Biochemist: A glutamate on a strand of the target, a DUF3427 domain-containing protein from Bacillota, meets both an arginine and a phenylalanine of our starting nanobody.

Target sequence: MPFQRLSKQCCKTQISIIILEELVDFGISRYHANYCNRYQNTDLVLYQKYTYEDVCRLLNWERNEVPLNIGGYKFDKKTKTFPIFINYDKQNDISDTTKYEDHFVGDNHLIAISKSGRTIASEDVQNFLHAKERGIDVQLFVRKNKDDKISKEFYYLGRVNATGQVKEFVMPNTDKTAVEIEWVLDTPVREDIYEYIVNG

Starting nanobody: QVQLVESGGGLVQAGGSLRLSCTASGRTDDIYSWAWFRQAPGKEREFLATVTPDDDDAYYMDSVKGRFTISRDKGKNTVYLQMDSLKPEDTAVYYCTAYQDGPTGERYWGQGTQVTVSS

Structure prediction before any mutation:
Amino acid sequence: MPFQRLSKQCCKTQISIIILEELVDFGISRYHANYCNRYQNTDLVLYQKYTYEDVCRLLNWERNEVPLNIGGYKFDKKTKTFPIFINYDKQNDISDTTKYEDHFVGDNHLIAISKSGRTIASEDVQNFLHAKERGIDVQLFVRKNKDDKISKEFYYLGRVNATGQVKEFVMPNTDKTAVEIEWVLDTPVREDIYEYIVNG
Amino acid sequence: QVQLVESGGGLVQAGGSLRLSCTASGRTDDIYSWAWFRQAPGKEREFLATVTPDDDDAYYMDSVKGRFTISRDKGKNTVYLQMDSLKPEDTAVYYCTAYQDGPTGERYWGQGTQVTVSS
Repeated sequence: MPFQRLSKQCCKTQISIIILEELVDFGISRYHANYCNRYQNTDLVLYQKYTYEDVCRLLNWERNEVPLNIGGYKFDKKTKTFPIFINYDKQNDISDTTKYEDHFVGDNHLIAISKSGRTIASEDVQNFLHAKERGIDVQLFVRKNKDDKISKEFYYLGRVNATGQVKEFVMPNTDKTAVEIEWVLDTPVREDIYEYIVNG
Repeated sequence: QVQLVESGGGLVQAGGSLRLSCTASGRTDDIYSWAWFRQAPGKEREFLATVTPDDDDAYYMDSVKGRFTISRDKGKNTVYLQMDSLKPEDTAVYYCTAYQDGPTGERYWGQGTQVTVSS
């Protein structure tokens, strides 16, 4: 009786302590997974999907500057963050089409086109080309155009760096130029995401 | 509001040199950047070189890097293209272009100057 009674009471107490410790450990593990999976001093997680609004909030942009018209990219001077948003069209067999479109040339190498009317000397292009020395954080978000009917979210693909390869081109049927910029991703795109974006 | 006039084109033998000039007139305030393009028959206009406002940065296509040098004379609203070691494939009409900064931004093109490189 005393031994079994003490054993059952110790077992109840030990089970309660074990359950409490498991709840604390679960909370700690969930906290670490969320913050340990964050990409290199950002609140972003590789291959998670984000809306424009999510990105502005997670980059700590001012609330009153929720960008209704980010377009393809926007530089935030206060935070020195420069997110790029690409609506990726399926690559064709027609090389002329890819000549004037954003396209991957490998899982870590992207050719991206500036906004219309830009030159290499344009402020936004110069900020891209000199981002590292200017302390500007350039981040890549990509989605397929087909997905914009289902969701307004982009895959986060991490940071990108300009290689220094850059050229102007005359936009078809205009006298305006745009700028082609060559980018290298810090982290190659995970194969399943890459295949989905490029080929799916 | 801005007119660009190219000069210095002509016929030159392979291995030779030419210096193109482009002078802006009219409302030349706030010209922000200068560039040279060329167009061979049947081809699209091809970017060659540009110089940024502070003249410390010049950008070149690989096909002309080391042979061509872009520069400008801020006092004369003039940009130059020094072309050395010319090849027959450099034969084209060469266009000057300038971008004027402003709310809408305006890009102006010259009428072009012919460069012909004989073998």

What surrounds it?

Structural biologist: That is target E168, numbering each chain sequentially rather than by an antibody scheme. The binder's framework covers the neighboring K167 and V170, while its CDR2 lies against target I120 and A121. All structures and binding effects here come from computational prediction, not measurement.

Biochemist: Call the best design so far the baseline. The first candidate is S33A/R107H. Binder S33 grazes target T119 and A121, while R107, in CDR3, forms a salt bridge with target E168 and a hydrogen bond to T177. Would dropping this candidate mean missing a better binder?

Structural biologist: No, predicted binding declines sharply. No reliable pose emerges. Mostly neutral histidine probably cannot replace the salt bridge, though S33A may contribute.

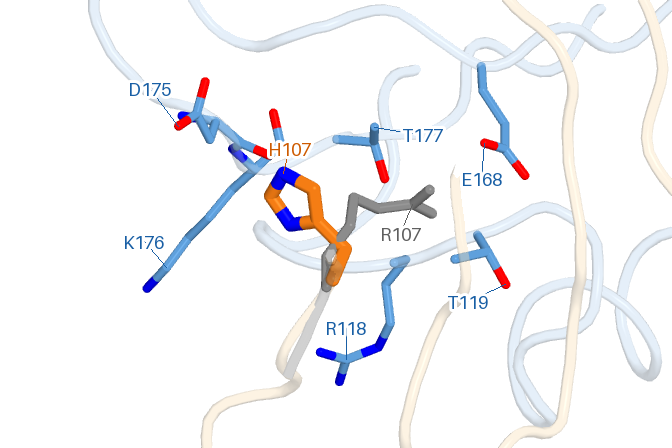
R107H overlaid on the baseline pose near target E168 and T177, with the old side chain gray, the new one orange and target residues blue. Only one of the repeated predictions is pictured each time, with dashes for its possible hydrogen bonds; the text counts only contacts that most of the models share.

Biochemist: How would you describe the impact of D57R? This CDR2 aspartate only brushes target Q126 and H130.

Structural biologist: Positive, by prediction, so it becomes the baseline. The arginine hydrogen-bonds to target H130 and packs against it. Its greater length probably lets it reach a helix that aspartate hardly could.

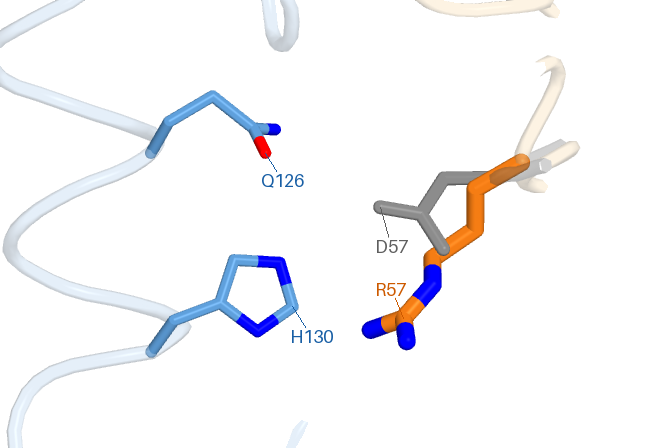
D57R beside target Q126 and H130.

Biochemist: Would R57N/R107Y outcompete the baseline? It replaces the arginines that engage target H130 and E168.

Structural biologist: No, it is predicted to lose badly, with no trustworthy placement on the target. Asparagine has less reach and tyrosine has no positive charge, so either mutation could be responsible.

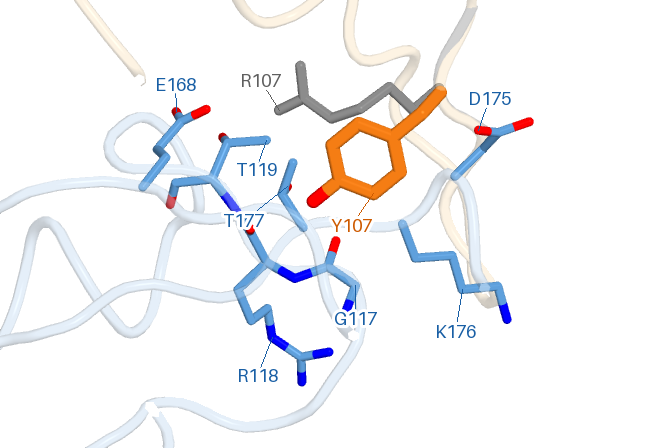
R107Y overlaid on the baseline pose near target E168, D175 and T177.

Biochemist: Where does R57S/Y59R land? Both CDR2 residues hydrogen-bond to target H130, and binder Y59 also rests on target I120, L129 and V166.

Structural biologist: Far below the baseline in the predictions, without a dependable pose. Those three hydrophobic residues probably suit an aromatic ring better than a charged group, though the loss of binder R57 may also count.

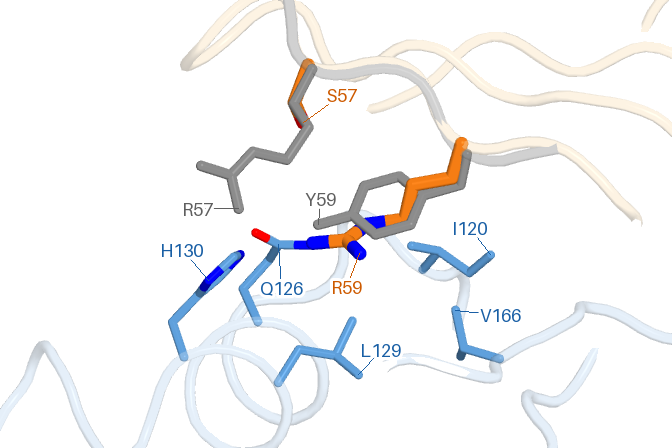
Y59R and R57S overlaid on the baseline pose near target I120, L129, H130 and V166.

Biochemist: D30G/Y32N changes two CDR1 residues with no steady target contact in the baseline. Would I miss a better binder by dropping it?

Structural biologist: Yes, it is predicted to bind better and becomes the baseline. Binder G30 makes no lasting contact, N32 just grazes target A121, and binder R57 loses its packing against target H130. The contacts don't explain this gain.

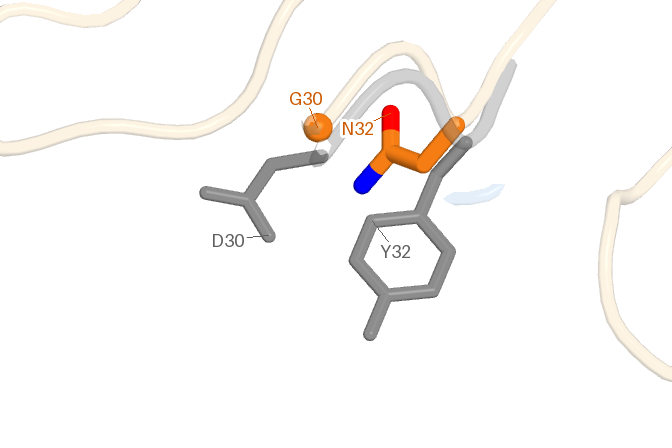
Y32N and D30G, with no target residue close enough to be drawn.

Biochemist: What is the impact of T52V/P103D? Binder T52, in CDR2, sits against target A121, while P103, in CDR3, has no steady partner.

Structural biologist: Favorable, the predictions say, and both mutations carry forward. Valine keeps the A121 contact, binder D103 has no steady partner either, and binder Y59 loses a hydrogen bond to target Q126. Exchanging a hydroxyl for a methyl may suit the nonpolar alanine, but neither mutation is tested alone.

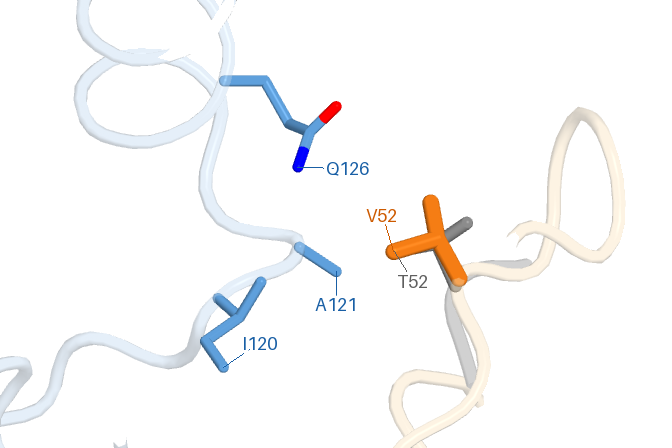
T52V beside target I120, A121 and Q126.

Biochemist: Would V52E/Y99L beat the baseline? Binder V52 touches target A121, and Y99, in CDR3, lies against target T119.

Structural biologist: No, it is expected to lose by a wide margin, and no convincing complex forms. Burying a carboxylate against alanine is plausibly costly; leucine's share is unclear.

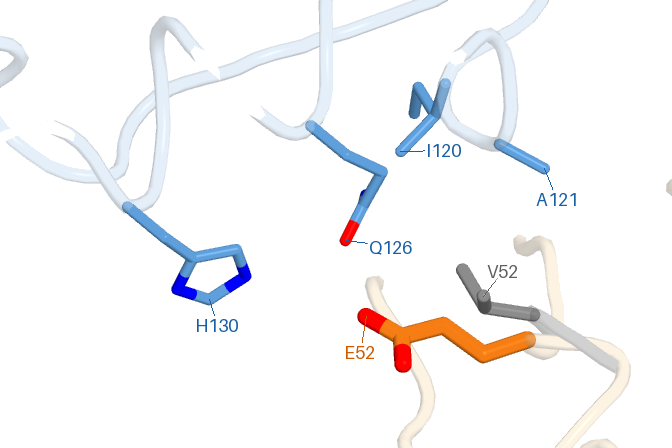
V52E overlaid on the baseline pose near target I120, A121 and Q126.

Biochemist: Where does S33A/R107N fall? Binder S33 now hydrogen-bonds to target T119, and R107 still holds target E168 and T177.

Structural biologist: Below the baseline, as computed. Asparagine hydrogen-bonds to the side chain and backbone of T177, but the salt bridge is gone, and alanine only skims target T119 and A121. Binder R45 gains a hydrogen bond to the target T174 backbone, while binder F37 loses its packing against E168. The new bonds apparently don't repay those losses.

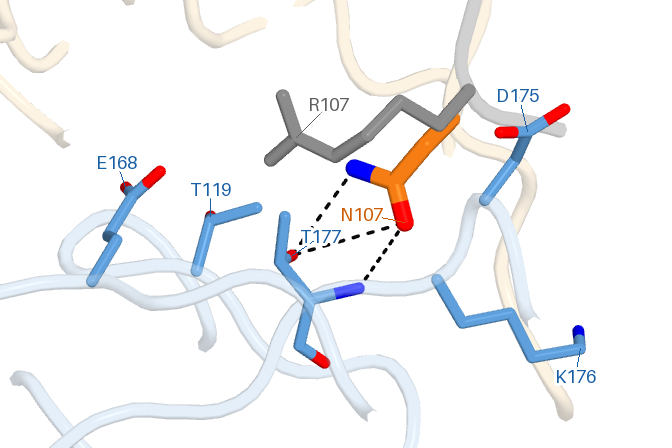
R107N beside target E168, D175 and T177.

Biochemist: Suppose I drop P53L/R107E. Binder P53, in CDR2, lightly touches target A121, and R107 pairs with target E168. Am I missing a better binder?

Structural biologist: No, modelled binding falls steeply, leaving no credible pose. Glutamate would probably repel E168, and removing proline may also reshape CDR2.

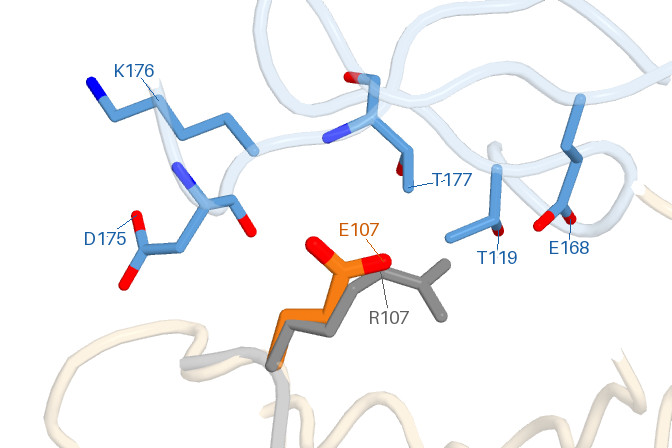
R107E overlaid on the baseline pose near target E168 and D175.

Biochemist: How does V52F/Y59K affect binding? The valine meets target A121, while the tyrosine covers the target's hydrophobic patch and bonds to its H130.

Structural biologist: Very negatively, by prediction, with no pose reliable enough to read contacts from. Phenylalanine may be too bulky beside A121, and lysine would bring charge onto the patch.

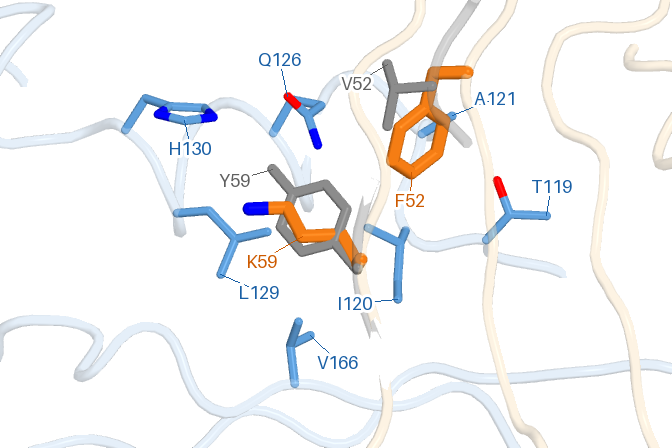
Y59K and V52F overlaid on the baseline pose near target I120, A121, L129 and V166.

Biochemist: Could A35K/Y59R outcompete the baseline? Binder A35, in CDR1, scarcely reaches target E168, and Y59 occupies that same patch.

Structural biologist: No, it is predicted to lose heavily, and its placement is uncertain. Lysine might pair with E168 in principle, but may not fit where alanine sits. Every candidate lacking binder Y59 so far fares badly, which suggests the ring matters, although each carries a second mutation.

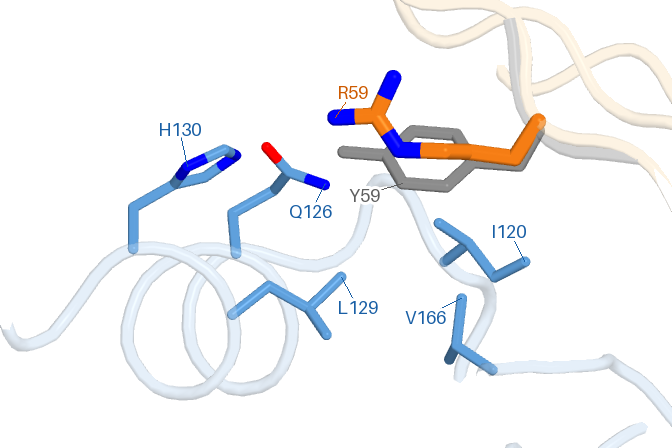
Y59R overlaid on the baseline pose near target I120, L129 and V166.

Biochemist: Where does T50S/Y99W rank? Binder T50, in CDR2, packs against target I120, and Y99 against target T119.

Structural biologist: Below the baseline in predicted binding. Serine only brushes target I120 and E168, while tryptophan keeps the T119 contact. Binder R57 regains its packing with target H130, and binder Y59 its bond to target Q126, yet that isn't enough. Threonine's lost methyl may leave a gap, or tryptophan may be too large.

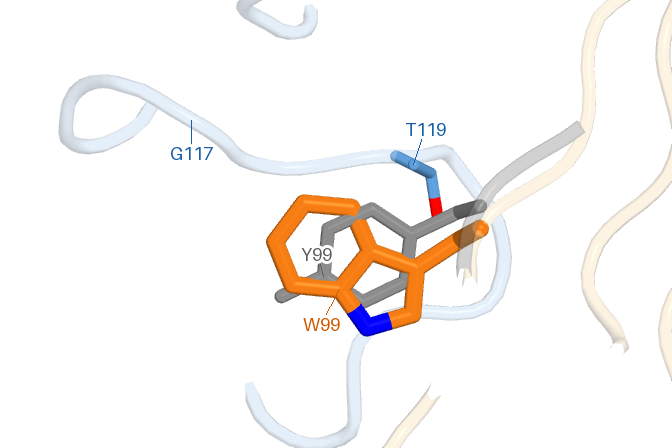
Y99W beside target G117 and T119.

Biochemist: S33L/R107D replaces the binder's partners for target T119 and E168. Would leaving it out cost me a better binder?

Structural biologist: No, expected binding drops greatly, and no clear pose results. Aspartate would put like charges together, and leucine's side chain cannot hydrogen-bond to T119. Both plausibly hurt.

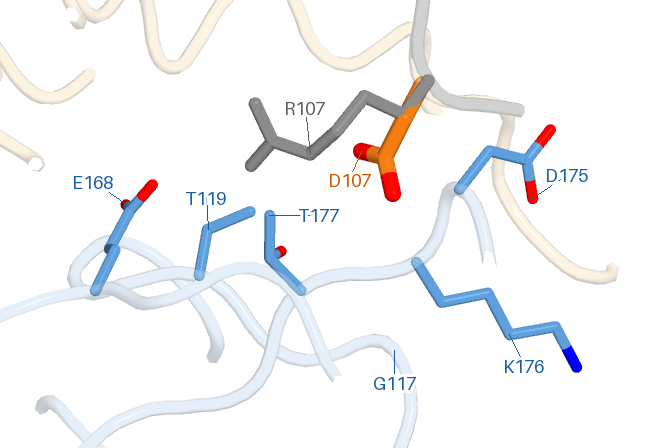
R107D overlaid on the baseline pose near target T119, E168 and D175.

Biochemist: What effect does R57G/R107E have? Binder R57 hydrogen-bonds to target H130, and R107 engages target E168 and T177.

Structural biologist: A strongly negative one in the predictions, again without a settled pose. Glycine has no side chain to reach H130, and charge reversal beside E168 probably adds repulsion.

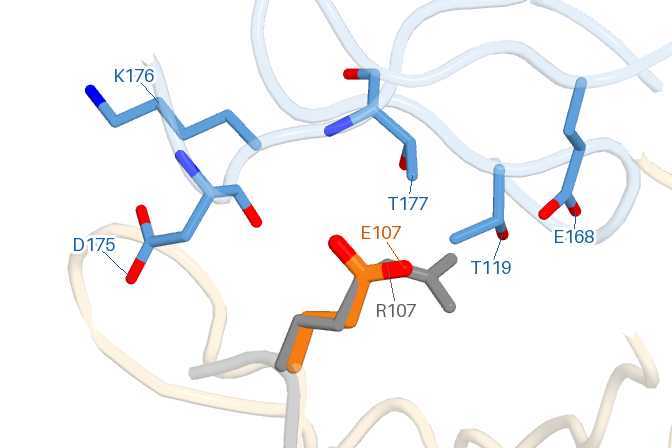
R107E overlaid on the baseline pose near target E168 and T177.

Biochemist: Would S33N/Y99N outcompete the baseline? Both binder residues lie against target T119, and the serine hydrogen-bonds to it.

Structural biologist: Yes, it is predicted to, and both mutations are kept. Binder N33 retains the hydrogen bond and packs against target T119 and A121, while N99 merely grazes target G117 and T119. Binder V52, R57 and D103 gain packing against target Q126, H130 and R118, respectively. Removing the bulky ring may let the loops settle closer while N33 fills more space, but their effects can't be separated.

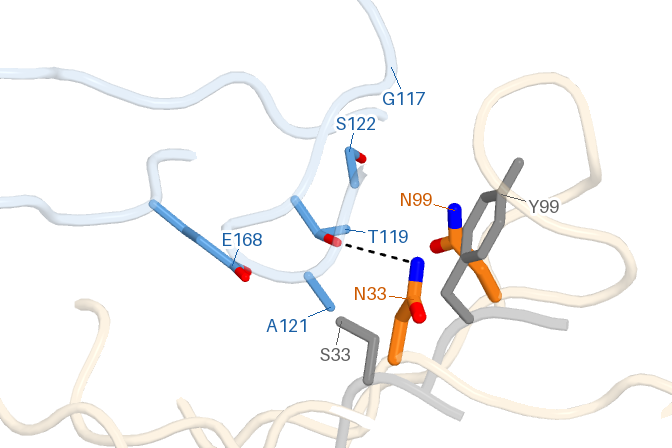
S33N and Y99N beside target G117, T119 and A121.

Biochemist: Which design comes out best overall?

Structural biologist: The one carrying D30G/Y32N/S33N/T52V/D57R/Y99N/P103D. It is predicted to bind far better than the start, with a confidently modelled interface.

Its sequence: QVQLVESGGGLVQAGGSLRLSCTASGRTDGINNWAWFRQAPGKEREFLATVVPDDDRAYYMDSVKGRFTISRDKGKNTVYLQMDSLKPEDTAVYYCTANQDGDTGERYWGQGTQVTVSS

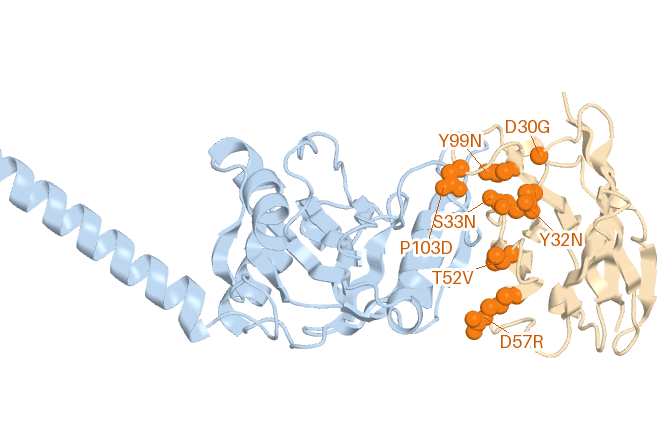
The whole final complex, with the target pale blue, the binder pale orange and side chains that differ from the start as orange spheres.

Biochemist: So what does this target want from a binder?

Structural biologist: The predictions favor arginine at binder position 107, pairing with target E168 and bonding to T177, and tyrosine at 59, covering target I120, L129 and V166. Arginine at 57, reaching target H130, is the only gain traced to a single mutation.

Around target T119 to A121, they favor modest side chains on the binder: hydrogen-bonding N33, alongside N99, and beta-branched T50 and V52. Binder D103 ends up salt-bridged to target R118 and hydrogen-bonded to S122, though near the like-charged target D124. The binder's framework residues F37, E44, R45, F47, M61 and W109 supply much of the remaining interface and are never varied.

On the evidence of paired mutations, the predictions argue against acids at binder position 107, positive charge in place of the ring at 59, and charge or bulk at 52.